Scientist: What stands out on this target is an arginine on a C-terminal helix, a positive charge beside greasy neighbors. The target is a HEAT repeat domain-containing protein from Bacteroidota, and the binder is a nanobody.

Target sequence: MRFFCSSCWNEIAQDTKVCPSCGADIAVLDASSFDEKIMRAFHHPDPQTVRRAVFISGEKQIPQAKEPLIELLKNTKDPYLQEEILKALCHYDDPSLVNIVQPYSLAPYSLIVRITAGNYIRKFLNQK
Starting nanobody: QVQLVESGGGLVQPGGSLRLSCAASGSTFRKLVTGWYRQAPGKQRELVAHILNFGDTDYADSVKGRFTISRDNAKNTVYLQMNSLKPEDTAVYYCNESKLIVRGRGVVPDPDDGSWGQGTQVTVSS

This is the structural model for those sequences.
Amino acid sequence: MRFFCSSCWNEIAQDTKVCPSCGADIAVLDASSFDEKIMRAFHHPDPQTVRRAVFISGEKQIPQAKEPLIELLKNTKDPYLQEEILKALCHYDDPSLVNIVQPYSLAPYSLIVRITAGNYIRKFLNQK
Amino acid sequence: QVQLVESGGGLVQPGGSLRLSCAASGSTFRKLVTGWYRQAPGKQRELVAHILNFGDTDYADSVKGRFTISRDNAKNTVYLQMNSLKPEDTAVYYCNESKLIVRGRGVVPDPDDGSWGQGTQVTVSS
């Protein structure tokens, strides 16, 4: 069985108390809430794990994840991750995010990203 | 920087038709929304119709069923087809490209952001 630091995602020994790579207290990380653990996974080195964490955060509408999701969106060039983040943000039903989402509905973003951003914007077109 | 040029206005009898064009040039960046607005003498400028880059449209109640907004991306032009024209449609018609902004729980075109054309006169009279 392999063990990882949930702060920096470097491999550690099973009985590690302090991560030798980042200095995190492993017991403190293990005691953190499900929501905190999900948000730390946004920085996982495996892209599939990142996309899954993004999906879960949107499904749960994790309140603290909104800003980390926005930052992740701004920092990635991966269209599959961009699509997943836009879907997750959509679950929050927050019209104030339209100013952040609008650029993703335009070239040069990939077609699936533009469609997904457009679907987000459509939710608010006829509301007061 | 975007330049917008409206054309297609003129004098027409009630019940007639006109097609307005809004051609955009000189921009490497396009905004999400193109809107047609009109201003009758003594009145405030009002939104008539808008079209989003991904195709969604909306119309003022006074023109629904009579006017159609459309986009030709190859020509970088937005059209307003105006049918069944009435004297109350008499106005200067303007096009605008803008972003959306939040109003309450929804979003609307931002009239203070974006580029305006010079306008084209539409007169509907016997």

Colleague: That arginine is target R122. The nanobody's D56 forms a salt bridge with it, and F54 packs beside it against S105, G118 and I121. Both chains are numbered sequentially. Every structure here, and every gain, loss or lack of change in binding, is calculated, not measured.

Scientist: The starting design is our first template. Take L32->V + L100->I + R103->L. L32, in CDR1, packs on target Q102; L100, in CDR3, hydrogen-bonds to Q102 through its backbone; R103, also CDR3, has no steady contact.

Colleague: The design is predicted to destabilize the complex strongly, so the template stays. The model finds no reliable placement, leaving no new contacts to read. Valine's smaller side chain may fill less space near Q102, but the three changes can't be separated.

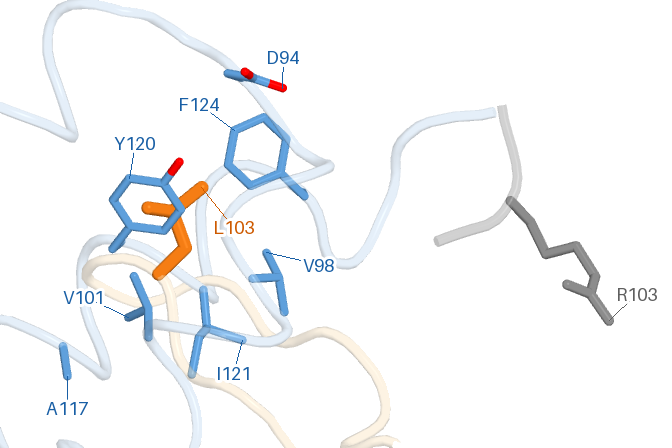
Close-up of R103->L, old side chain gray and new one orange, laid onto the earlier pose near target residues V98, I121 and F124 in blue. In every panel, a dashed line is a polar contact in that particular model; some don't hold up in repeat predictions, and the text doesn't count them.

Scientist: Next is L32->V + L52->S + R103->N on the same template. L52, in CDR2, packs on target L125.

Colleague: This is a much poorer predicted binder, and the template is kept. Again no dependable pose emerges. Serine is small and polar, so it probably gives up the greasy contact L52 makes with L125, though the other changes may share the blame.

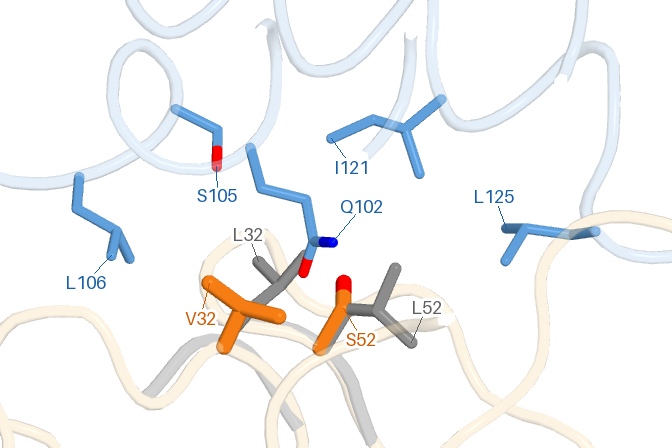
Close-up of L32->V and L52->S, laid onto the earlier pose, with target residues Q102, L106 and L125.

Scientist: What about L100->K + R103->I + R105->Y? R105, in CDR3, packs on target P95, and its side chain makes a salt bridge and a backbone hydrogen bond with D93.

Colleague: Binding is predicted to weaken sharply; the template doesn't change. The new side chains can't be placed with confidence. Tyrosine has no positive charge to pair with D93, a likely part of the loss.

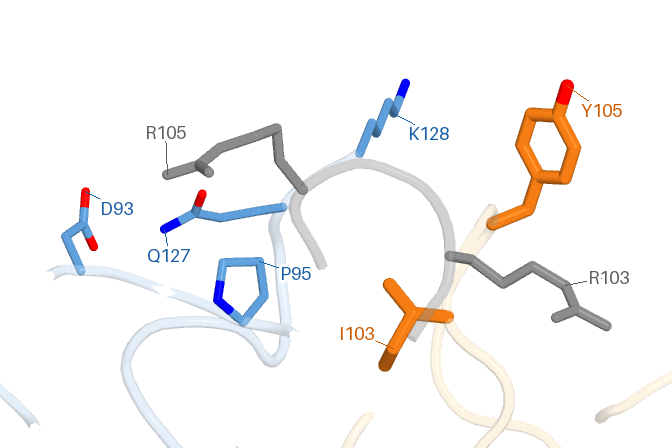
Close-up of R105->Y and R103->I, laid onto the earlier pose, with target residues D93 and P95.

Scientist: Then K31->Y + N53->S + K99->T. K31, in CDR1, has no steady contact; N53, in CDR2, packs on target L106; K99, in CDR3, lightly touches Q102.

Colleague: The design is predicted to strengthen binding, and it becomes the template with all three changes. Y31 lightly meets L106, S53 grazes S105 and L106, and T99 still brushes Q102. The unchanged L32 now packs on L106 too. Aromatic Y31 may add a little greasy surface there, but the contacts don't show which change matters most.

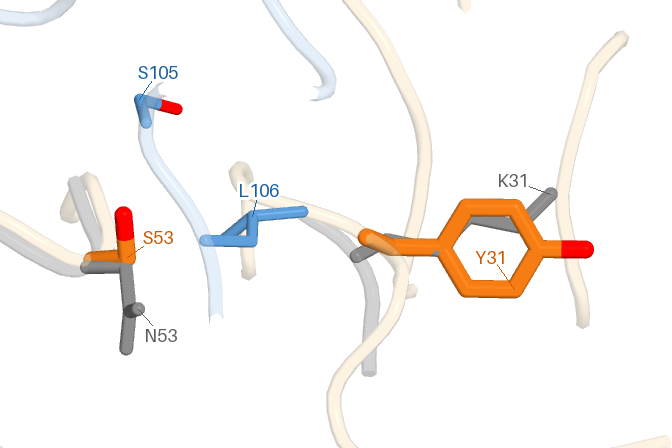
Close-up of N53->S and K31->Y, with target residues S105 and L106.

Scientist: On that new template, S53->Y + G106->R + V107->P. G106, in CDR3, lightly touches target P95, F124 and Q127. Its neighbor V107 packs on V98, F124 and L125 and pairs backbone to backbone with F124.

Colleague: It is predicted to destabilize the complex by a wide margin, so the template stands. No trustworthy interface is left to describe. Proline restricts the backbone, which may not suit a position whose backbone pairs with F124; the other two changes remain untested alone.

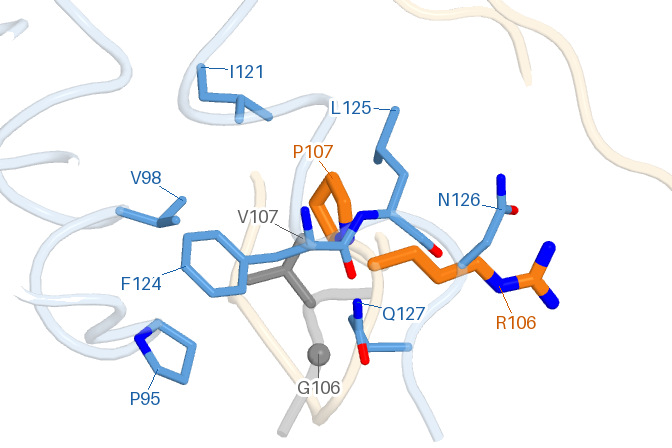
Close-up of V107->P and G106->R, laid onto the earlier pose, with target residues V98, F124 and N126.

Scientist: How does L32->K + V102->I + V107->F do? In the template L32 packs on target Q102 and L106, and V102, in CDR3, on P95 and S96.

Colleague: Far worse: a much poorer predicted binder, and the template holds. Its contacts can't be assigned. Phenylalanine is much bulkier than valine and may not fit where V107 packs, while K32 puts a charge beside L106. Which one hurts isn't resolved.

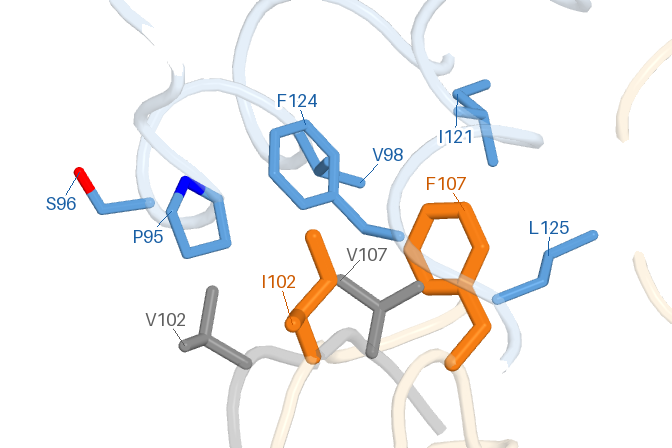
Close-up of V107->F and V102->I, laid onto the earlier pose, with target residues P95, V98 and F124.

Scientist: Now L32->I + F54->L + D56->H. F54 and D56 are the CDR2 pair around target R122, and D56 also packs on L125.

Colleague: This one is predicted to weaken binding, though not as drastically, and the template remains. I32 keeps the contacts with Q102 and L106. L54 leaves the F54 site and packs on R114 instead. H56 still lies against R122 and L125 but loses the salt bridge, and the unchanged D58 gains a hydrogen bond to N126. Losing the aromatic ring and the negative charge together probably costs more than D58 returns.

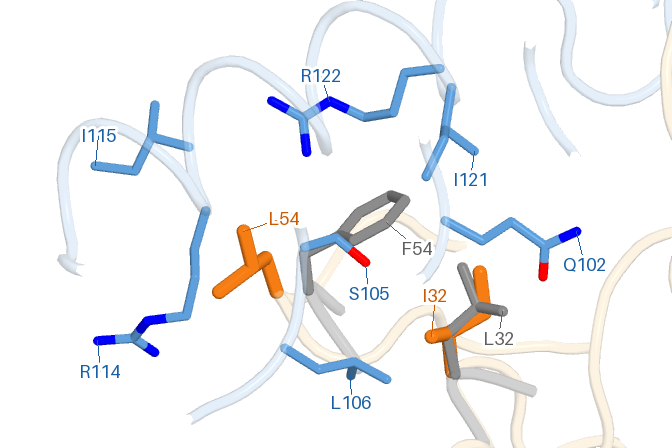
Close-up of F54->L and L32->I, with target residues L106, R114, I121 and R122.

Scientist: L32->I comes back with L100->M + G106->R. L100 now packs on target V98 as well as making its backbone bond to Q102.

Colleague: The design is a better predicted binder, and its three changes join the template. I32 again holds Q102 and L106. M100 keeps the backbone bond but packs on L125 rather than V98, and R106 packs on N126. Elsewhere, S53 gains a hydrogen bond to S105, while V107 loses L125. Arginine offers a long side chain where glycine has none, which may help, but the gain belongs to the set.

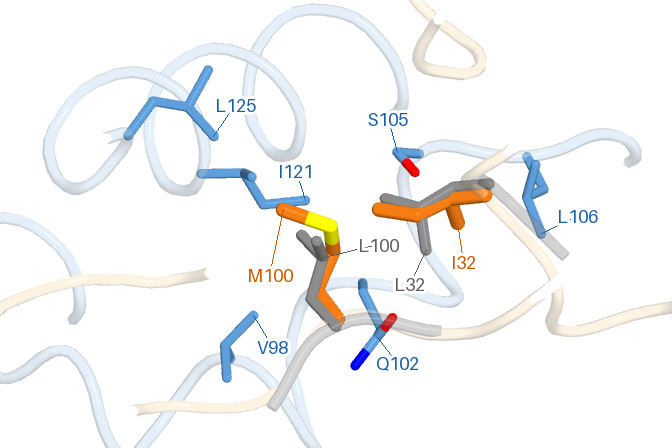
Close-up of L100->M and L32->I, with target residues V98, Q102, L106 and L125.

Scientist: From there, S53->L + D56->T + V107->T. That touches the S105 hydrogen bond, the R122 salt bridge, and V107's packing on target V98 and F124.

Colleague: The complex is predicted to be strongly destabilized, and the template is retained. The pose is too uncertain to give contacts. Threonine has no charge to offer R122, which likely contributes, alongside whatever the other two cost.

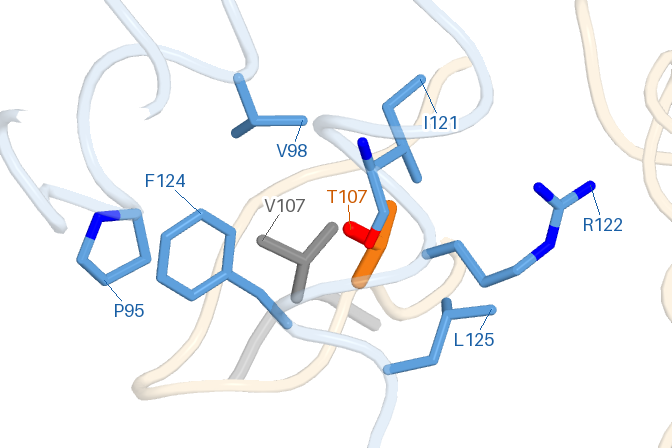
Close-up of V107->T, laid onto the earlier pose, with target residues V98, F124 and L125.

Scientist: Try H50->N + S53->G + R106->N. H50, in CDR2, has no steady contact with the target.

Colleague: Predicted binding drops steeply, so nothing is carried forward. Here the contacts are readable: N106 still packs on N126 and even hydrogen-bonds to it, but G53 makes no steady contact, and N50 makes none either. The whole pose shifts, V102 loses S96, and R105 loses P95 and its hydrogen bond to D93. Glycine has no side chain to replace serine's bond to S105, but that alone may not explain the shift.

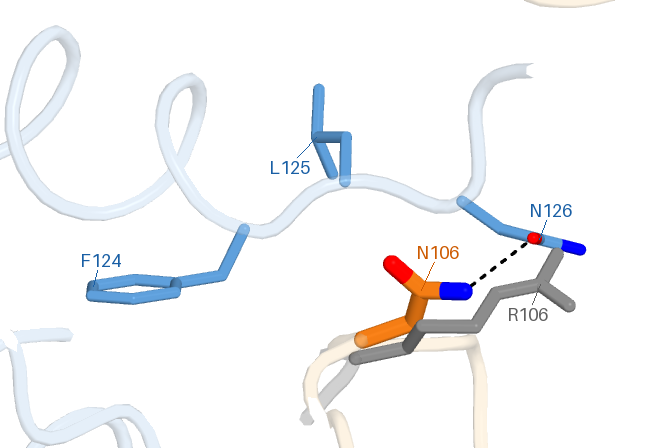
Close-up of R106->N, with target residues F124, L125 and N126.

Scientist: And Y31->L + I32->L + R106->G, which alters the light touch on target L106, the packing on Q102 and L106, and the packing on N126?

Colleague: A far poorer predicted binder; the template stays put. No convincing pose is found. G106 gives up the arginine side chain, a plausible cost. Still, L32 and G106 both sat in the previous template, so the contacts don't explain so large a drop.

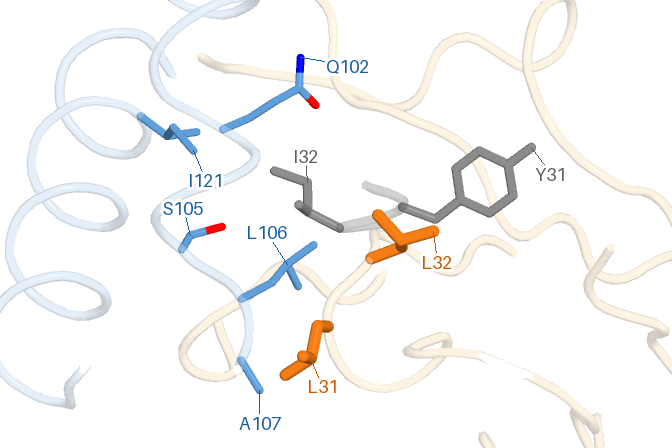
Close-up of I32->L and Y31->L, laid onto the earlier pose, with target residues Q102 and L106.

Scientist: What of L52->K + F54->E + R106->I? L52 packs on target L125, and F54 on S105, G118, I121 and R122.

Colleague: It is predicted to weaken binding severely, leaving the template alone. The new contacts are unknown. A negative charge at 54 might seem to suit R122, but glutamate lacks the ring that packs on I121, and K52 sets a charge against greasy L125.

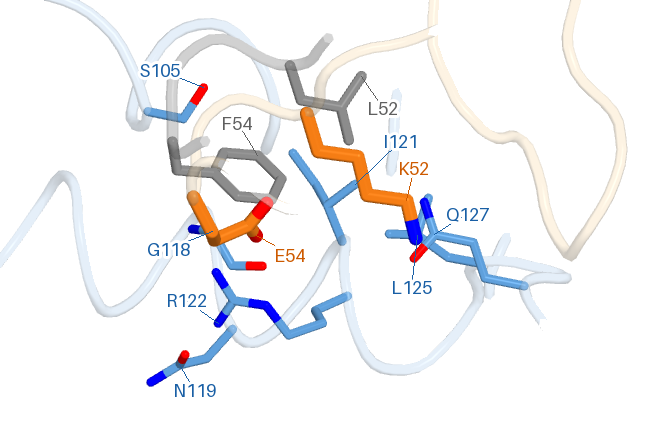
Close-up of F54->E and L52->K, laid onto the earlier pose, with target residues I121, R122 and L125.

Scientist: Then F54->T + M100->K + R106->H, with M100 packing on target L125 and bonded to Q102 through its backbone.

Colleague: The prediction is heavy destabilization, and the template survives. The loops have no settled position. Threonine is probably too small to cover what F54 covers, though K100 and H106 changed at the same time.

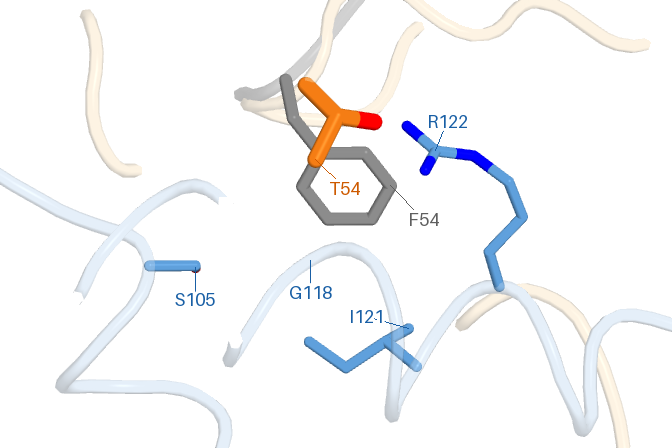
Close-up of F54->T, laid onto the earlier pose, with target residues S105, G118, I121 and R122.

Scientist: I32->K + F54->P + R105->L hits three contact residues: I32 on target Q102 and L106, F54 around R122, and R105 on D93 and P95.

Colleague: This too is a much poorer predicted binder, and the template is unchanged. No interface can be read from it. Leucine is uncharged and can't keep the salt bridge with D93, one likely loss among three.

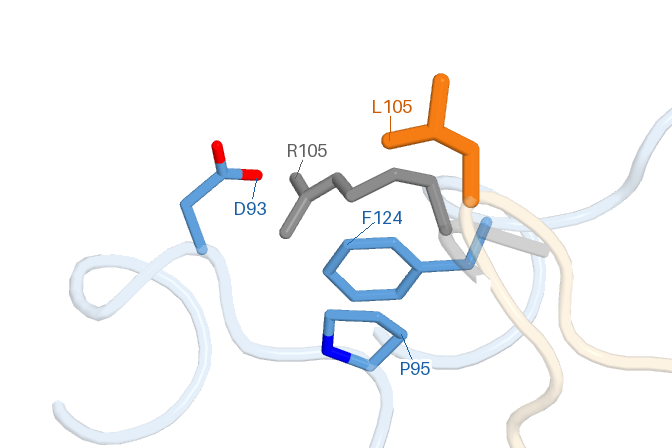
Close-up of R105->L, laid onto the earlier pose, with target residues D93, P95 and F124.

Scientist: And I32->F + F54->T + V107->T?

Colleague: Binding is predicted to weaken greatly, so the template keeps I32, F54 and V107. The model gives no firm pose. Threonine at 54 again swaps a large aromatic for something small and polar, which may leave the surface around I121 uncovered.

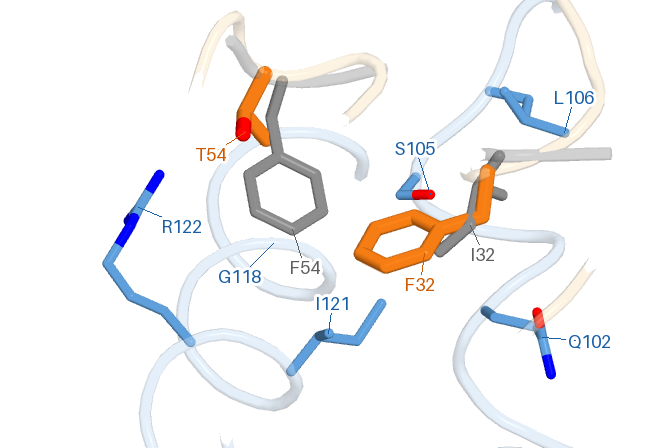
Close-up of I32->F and F54->T, laid onto the earlier pose, with target residues L106, I121 and R122.

Scientist: So where does the template end up?

Colleague: The overall best is the design with K31->Y, L32->I, N53->S, K99->T, L100->M and G106->R. It is a far better predicted binder than the start, with moderate confidence in its interface.

Final nanobody: QVQLVESGGGLVQPGGSLRLSCAASGSTFRYIVTGWYRQAPGKQRELVAHILSFGDTDYADSVKGRFTISRDNAKNTVYLQMNSLKPEDTAVYYCNESTMIVRGRRVVPDPDDGSWGQGTQVTVSS

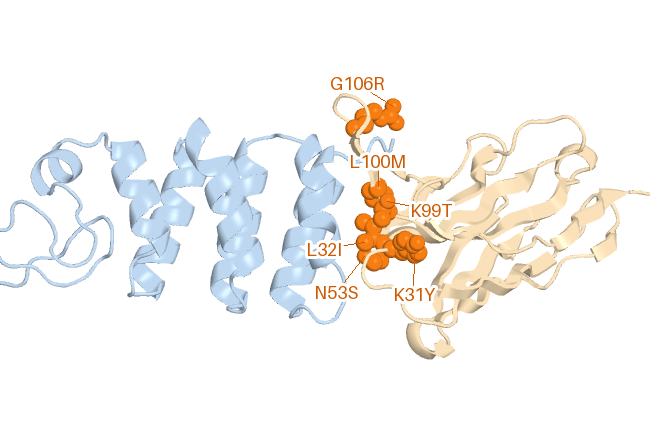
The whole final complex, target pale blue and nanobody pale orange, with the side chains that differ from the start as orange spheres.

Scientist: What does this target want from a binder?

Colleague: The predictions favor a large aromatic at 54, against S105, G118, I121 and R122; leucine, threonine, glutamate and proline all appear in losing designs. They favor a negative charge at 56 for R122 and a positive one at 105 for D93. Greasy side chains suit 52, beside L125, and 32, beside Q102 and L106, where isoleucine sits in the best design and lysine only in losing ones. At 107, valine is favored over proline, phenylalanine or threonine, with its backbone paired to F124. Position 100 takes methionine while its backbone holds Q102. A small serine at 53 can reach S105, and a long arginine at 106 can lie on N126.

Avoid placing charge against the greasy patch, removing the charges that face R122 and D93, or forcing proline into the contact loops. Since changes came in threes, these are leanings about positions, not proof for any single residue.